Reshaping an antibody Fv against an integration host factor-like domain

The target was an integration host factor-like helix-two turn-helix domain-containing protein from Micrococcales, possibly just one domain of it. The site lay across neighbouring helices and their loops, a surface of mixed charged and hydrophobic residues.

Target: MSLPALTAEQRQDAARAAVEARLRRAEVKQAVSEGRMSIGEVLAVARTDEAVAKLRVTTLLECLPGIGPVRAGRLVDELGIAPSRRLRGLGVHQSERLARRCAEGVR

Starting Fv: VH: EVKLVESGGGLVQPGGSLTLSCATSGFDFSGSWMYWVRQTPEKRLEWVAYIFSFIPLAYYSDAVKGRFTISRDNAKNTLFLQMSRLKSEDTAVYYCAREKFLALDYWGQGTSVTVSS VL: DVVMTQTPLSLPVSLGDQASISCRSSQSLVLWNGDSLLHWYLQKPGQSPKLLIYKASNRASGVPDRFSGSGSGTDFTLKISRVEAEDLGVYFCSQNLSFHQVTFGGGTKLEIK

The two are predicted to dock like this:
Amino acid sequence: MSLPALTAEQRQDAARAAVEARLRRAEVKQAVSEGRMSIGEVLAVARTDEAVAKLRVTTLLECLPGIGPVRAGRLVDELGIAPSRRLRGLGVHQSERLARRCAEGVR
Amino acid sequence: EVKLVESGGGLVQPGGSLTLSCATSGFDFSGSWMYWVRQTPEKRLEWVAYIFSFIPLAYYSDAVKGRFTISRDNAKNTLFLQMSRLKSEDTAVYYCAREKFLALDYWGQGTSVTVSS
Amino acid sequence: DVVMTQTPLSLPVSLGDQASISCRSSQSLVLWNGDSLLHWYLQKPGQSPKLLIYKASNRASGVPDRFSGSGSGTDFTLKISRVEAEDLGVYFCSQNLSFHQVTFGGGTKLEIK
């Protein structure tokens, strides 16, 4: 069974939602890079925010000052997190370990 | 031209409540991080709160945490400060301000709040 | 908490003098990229504060070049090369490096001798 074609209004609503999702993710990344949000705060927001929940763990870690792709990769390996894992895919214990590890300094 | 206009100040008794508004125009309010800052009668500047633009996250100074709520209506380009359980120490001129470059580049003219019995 | 200390509290000058105002923080204000998140505001009599200098040394739009900011880390200076009457008022420094705290200096009143 195929899905019905989207109406013009439905296409406009989807486009607006996609823009809003990108803006929410950009705001989180900016806040982390400026030290305004901790990783723990991002994980808390991700529990209820689908746009934030879709961020990759490595993308978020790369927002931390001084953390490039190599260090982000090392961190997720250290924590047993797959490189492609998104925030919504983290278990409770992985989330707690990630937040705690980042609070202790990752440089 | 960037404009920020605070309103809603007045005289209130201790323990009372008051809601301040900041009407904005001339910039992208919905994409801006916004602040409340107050100036005491002794002329000291004290940060009160700030709020993110898209995510529902806000921060408060210790002096007001649990008593004040910052909020925004992006559709109406308006910032709010809901104040409750007011104390004499909350007497001040309250400014809203826009952040740019991590600095507060535009401030409103302020609205006066006096908490007195 | 980051404590911001300004000196002097009052700075009497004659018009045309050079003026210098100090701001010290209890901890470094240097972001990872080298920027110092220290800002200067002027509050003229009867007005709200206005931004003069952001990130230690950058003049805000419309600010005359007689104003300059310098310093890094914990010690910062605002200089006015030739004071004019419109420069009178109270100068505040501030920081907002901490993600849950914004603090201001106590102010320096620039006034005529």

Every structure and binding outcome here was computed, not measured. Numbering runs sequentially along each chain, and heavy or light marks an antibody residue. Each mutant was built on and compared with the reference, the best design up to that point. At first that was the starting Fv, which could not be placed reliably on the target.

With light Phe99Gly, in CDR-L3, the binder likely ranked below the reference. Glycine removed an aromatic ring and probably loosened the loop, but neither design had a dependable pose to explain the drop.

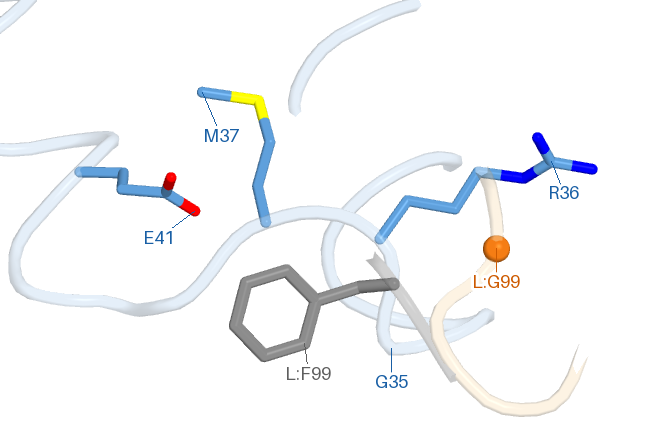
Light Phe99Gly beside target Gly35, Arg36, Met37 and Glu41, with the old side chain gray, the new one orange and target residues blue. In every panel, a dashed line is a polar contact in that particular model; the discussion ignores those that don't recur across predictions.

The heavy Phe52Gly/light Asn96Tyr mutant was predicted to bind more weakly than the reference. It lost a ring from CDR-H2 and gained one in CDR-L3. With the pose still unresolved, neither edit could be singled out.

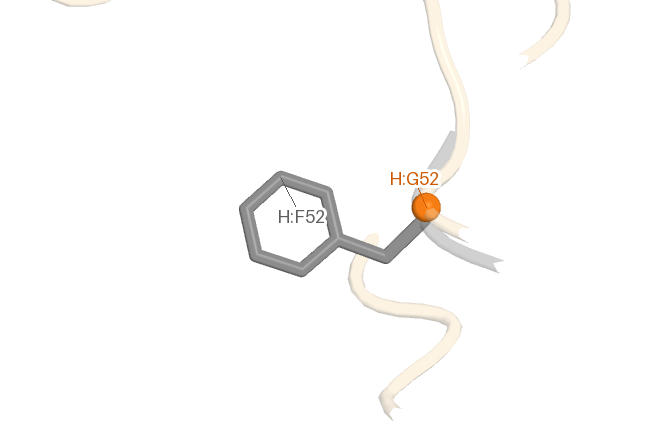
Heavy Phe52Gly, with the old binder laid onto the new pose and no target residue close enough to draw.

Heavy Tyr59Phe appeared detrimental to predicted binding. This CDR-H2 edit removed only a hydroxyl, hinting at a useful hydrogen bond, though there was no trustworthy pose in which to check.

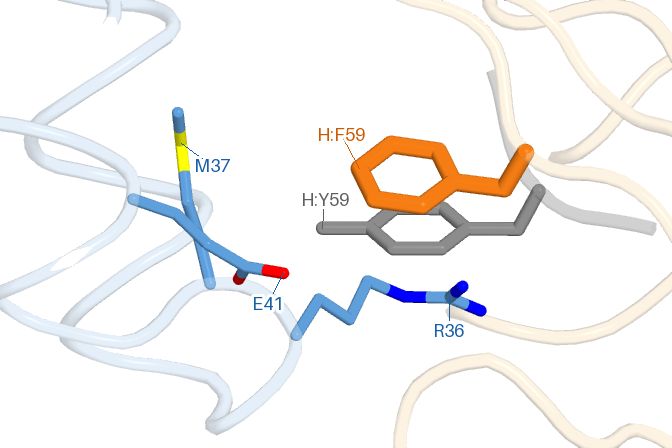
Heavy Tyr59Phe with target Arg36, Met37 and Glu41.

Once heavy Leu57Phe was in the sequence, predicted affinity was higher, and this mutant became the reference. A credible pose now emerged, with the new CDR-H2 ring against target Met37, Glu41 and Val45. Phenylalanine presumably covered the methionine, the valine and the aliphatic stem of the glutamate more fully than leucine could.

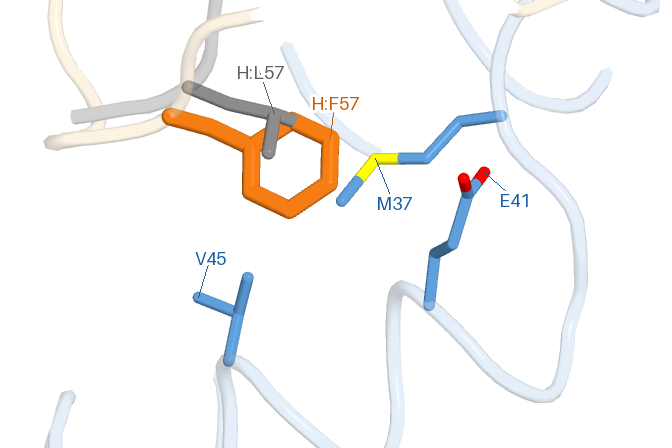
Heavy Leu57Phe with target Met37, Glu41 and Val45.

Heavy Ile55His sharply weakened predicted affinity. In CDR-H2, the isoleucine had nestled against target Arg24, Val28 and Met37 while its backbone hydrogen-bonded to Glu27. With histidine the pose became unreliable, suggesting that a flat, polar ring suited this largely greasy spot poorly.

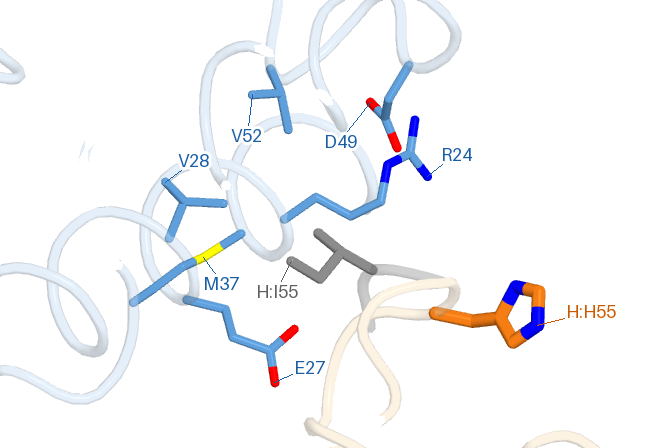
Heavy Ile55His laid onto the earlier pose, with target Arg24, Glu27, Val28 and Met37.

With heavy Tyr35Gln/Phe57Leu, the binder likely ranked alongside the reference, which was retained. Heavy Tyr35, in CDR-H1, had only grazed target Arg36, and glutamine made no lasting contact. Leucine at heavy 57 held on to target Val45 alone. Heavy Trp33 and Tyr59 let go of target Arg36, heavy Ile55 traded Met37 for Val52, and light Phe99 reached Ala31. This rearrangement may have compensated, so the ring at 57 was not indispensable in every background.

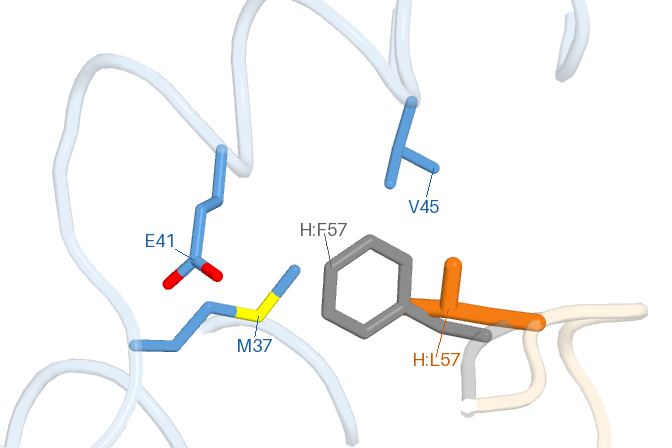
Heavy Phe57Leu with target Met37, Glu41 and Val45.

The heavy Tyr35Arg/Phe54Leu mutant was expected to bind more weakly, and it lost the defined pose. Heavy Phe54, in CDR-H2, had lain on target Leu23, Arg24 and Glu27, with a backbone hydrogen bond to Glu27. Shrinking it could have cost packing, or the new arginine could have repelled target Arg36; the pair did not distinguish these.

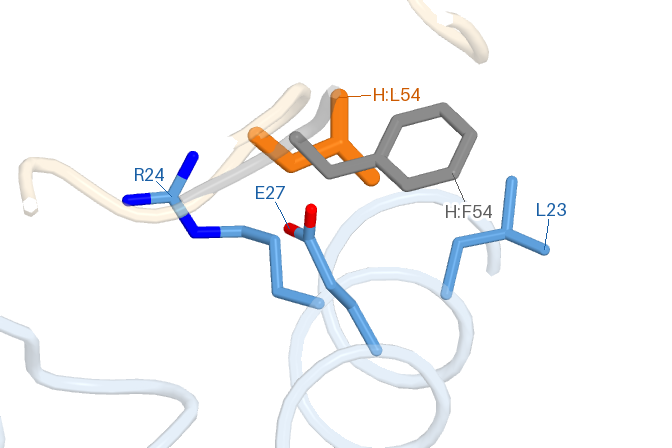
Heavy Phe54Leu with target Leu23, Arg24 and Glu27.

Heavy Glu99Asp appeared inconsequential for predicted binding and was not kept. The shorter CDR-H3 acid still formed the salt bridge to target Arg36, so charge seemed to matter more than reach. Heavy Trp33 and Leu102 gained packing on target Gln30 and Arg36 respectively, while light Trp32 and His100 lost hydrogen bonds to Ser33 and Glu41.

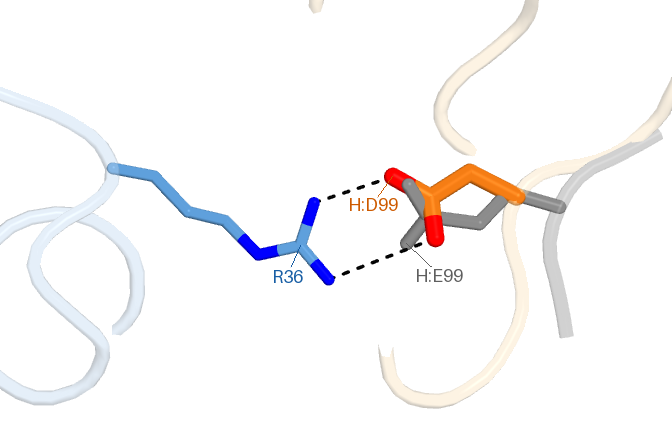
Heavy Glu99Asp with target Arg36.

Once heavy Ile55Pro/Glu99Gly was in place, computed affinity was far lower and the pose uncertain. Proline lacks the amide hydrogen that probably served target Glu27, and glycine cannot pair with target Arg36. Either loss might have sufficed.

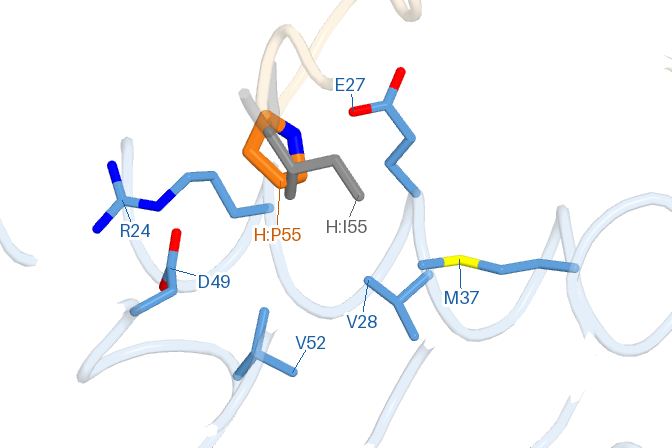
Heavy Ile55Pro laid onto the earlier pose, with target Arg24, Glu27, Val28 and Met37.

Heavy Leu102Arg greatly improved predicted affinity and gave the new reference. The CDR-H3 leucine had merely brushed target Glu34 and Arg36, whereas arginine hydrogen-bonded to the Glu34 backbone. A long donor plausibly suited this polar helix end. Yet it also sat near the like charge of target Arg36, and light His100 lost its bond to Glu41, so the contacts did not fully explain so large a gain.

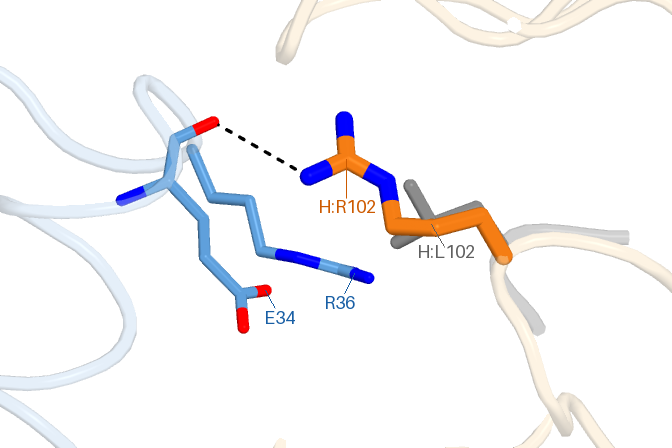
Heavy Leu102Arg with target Glu34 and Arg36.

With heavy Ile55Tyr/Arg102Tyr, the binder likely ranked far below the reference, and no convincing pose remained. Tyrosine may have been too bulky for the isoleucine's place by target Val28 and Met37, but the arginine that bonded to target Glu34 was gone too, so the cause was ambiguous.

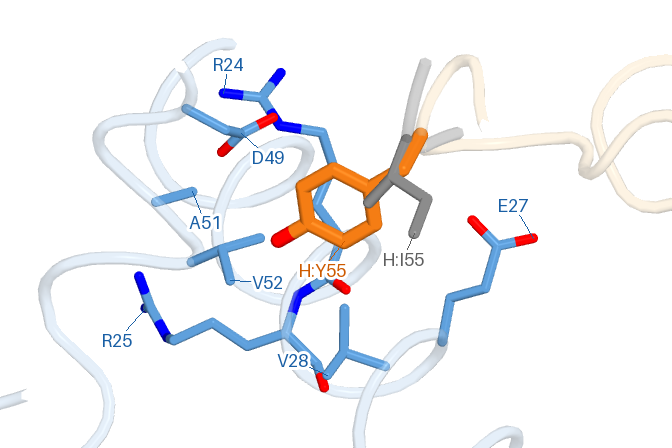
Heavy Ile55Tyr laid onto the earlier pose, with target Arg24, Glu27, Val28 and Val52.

The heavy Ser53Gly/light His100Lys mutant was predicted to bind more strongly and took over as the reference. Glycine preserved the CDR-H2 backbone hydrogen bond to target Glu27. In CDR-L3, where histidine no longer had a stable partner, the longer, positively charged lysine formed a salt bridge with target Glu41. Heavy Tyr35 also gained a hydrogen bond to target Arg36. The ion pair was an attractive explanation, but neither edit was tested alone.

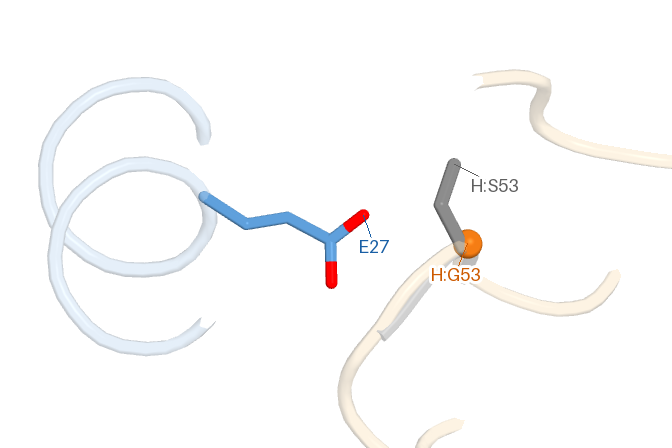
Heavy Ser53Gly with target Glu27.

Heavy Tyr50Asn appeared detrimental in the predictions. This CDR-H2 tyrosine had only skimmed target Arg36, and asparagine made no persistent contact. Although heavy Trp33 picked up target Gln30, heavy Tyr35 lost its bond to Arg36 and light Phe99 left Gly35. The ring may have been bracing its neighbours.

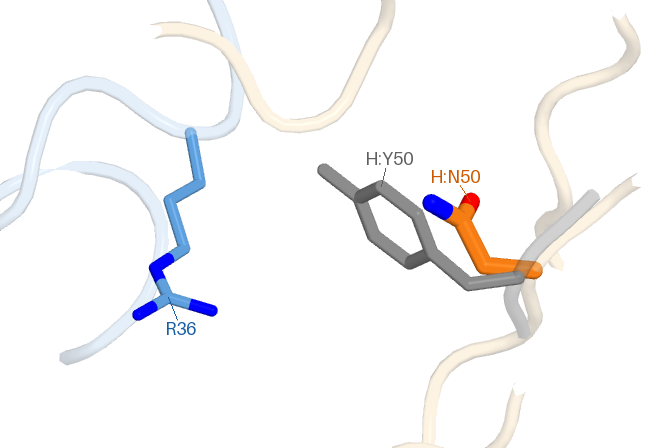
Heavy Tyr50Asn with target Arg36.

Once heavy Glu99Leu was introduced, modelled affinity was much lower. The salt bridge to target Arg36 gave way to a glancing contact. Heavy Arg102 now packed and paired with target Glu34, and heavy Trp33 met Gln30, without making up the loss. Taken with the aspartate result, this argued that target Arg36 needed a countercharge.

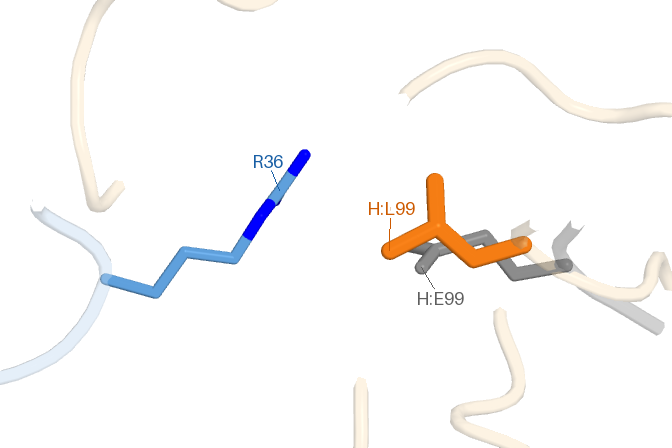
Heavy Glu99Leu with target Arg36.

Light Trp32Tyr/Gln101Glu left predicted affinity about as it was, and the reference stood. In CDR-L1, tyrosine kept the tryptophan's packing on target Pro65 and added packing and a backbone hydrogen bond at Ser33. Light 101, in CDR-L3, had no consistent target contact as either residue. The extra contacts brought the pair no clear benefit.

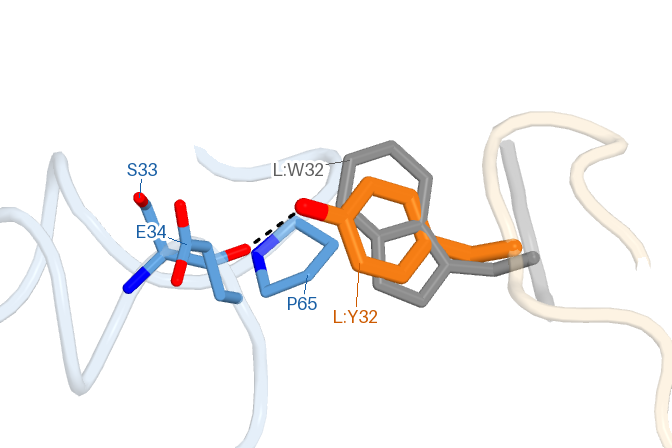
Light Trp32Tyr with target Ser33, Glu34 and Pro65.

With light Phe99Asn, the binder likely ranked level with the reference, and the edit was not adopted. Phenylalanine had rested on target Gly35 and Arg36; asparagine still touched Arg36 and hydrogen-bonded to its backbone. A polar bond apparently replaced the lost packing, something the glycine tried earlier had no side chain to offer.

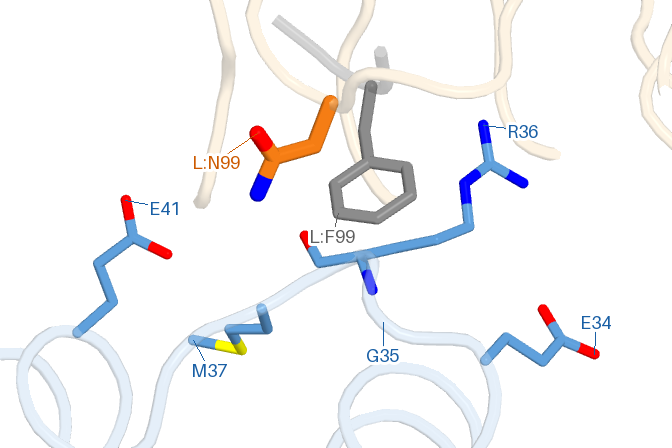
Light Phe99Asn with target Gly35, Arg36 and Met37.

The best design overall carried heavy Ser53Gly/Leu57Phe/Leu102Arg and light His100Lys. It had a confidently modelled interface and was predicted to bind far better than the start.

Final Fv: VH: EVKLVESGGGLVQPGGSLTLSCATSGFDFSGSWMYWVRQTPEKRLEWVAYIFGFIPFAYYSDAVKGRFTISRDNAKNTLFLQMSRLKSEDTAVYYCAREKFRALDYWGQGTSVTVSS VL: DVVMTQTPLSLPVSLGDQASISCRSSQSLVLWNGDSLLHWYLQKPGQSPKLLIYKASNRASGVPDRFSGSGSGTDFTLKISRVEAEDLGVYFCSQNLSFKQVTFGGGTKLEIK

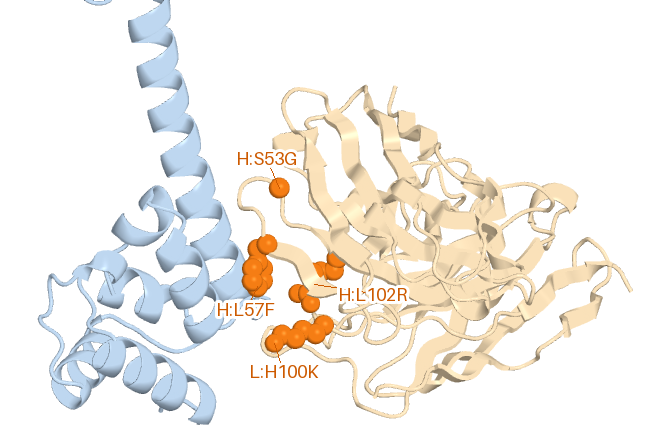
The final complex, target pale blue and binder pale orange, with side chains that differ from the start as orange spheres.

The predictions favored a hydrophobic CDR-H2 laid along the target's helices: heavy Phe52 on Glu27, Ala31 and Met37, heavy Phe54 by Leu23 and Arg24, heavy Ile55 on Val28 and Met37, and heavy Phe57 over Met37, Glu41 and Val45. Target Glu27 took hydrogen bonds from heavy Trp33 and the backbone of heavy 53 to 55.

Around target Arg36 they favored an acid of either length at heavy 99 and tyrosines at heavy 50 and 59, with heavy Tyr35 lending a further hydrogen bond. Arginine at heavy 102 gave the largest predicted gain, though in the final model it packed on target Arg36 without its earlier bond to Glu34. Target Glu41 was met by the heavy Tyr59 hydroxyl and light Lys100, the latter supported only as part of a pair. Light 32 tolerated either aromatic tried, and light 99 either phenylalanine or asparagine. The predictions counselled most strongly against removing the charge at heavy 99 or putting a ring at heavy 55, although only histidine was tested there alone.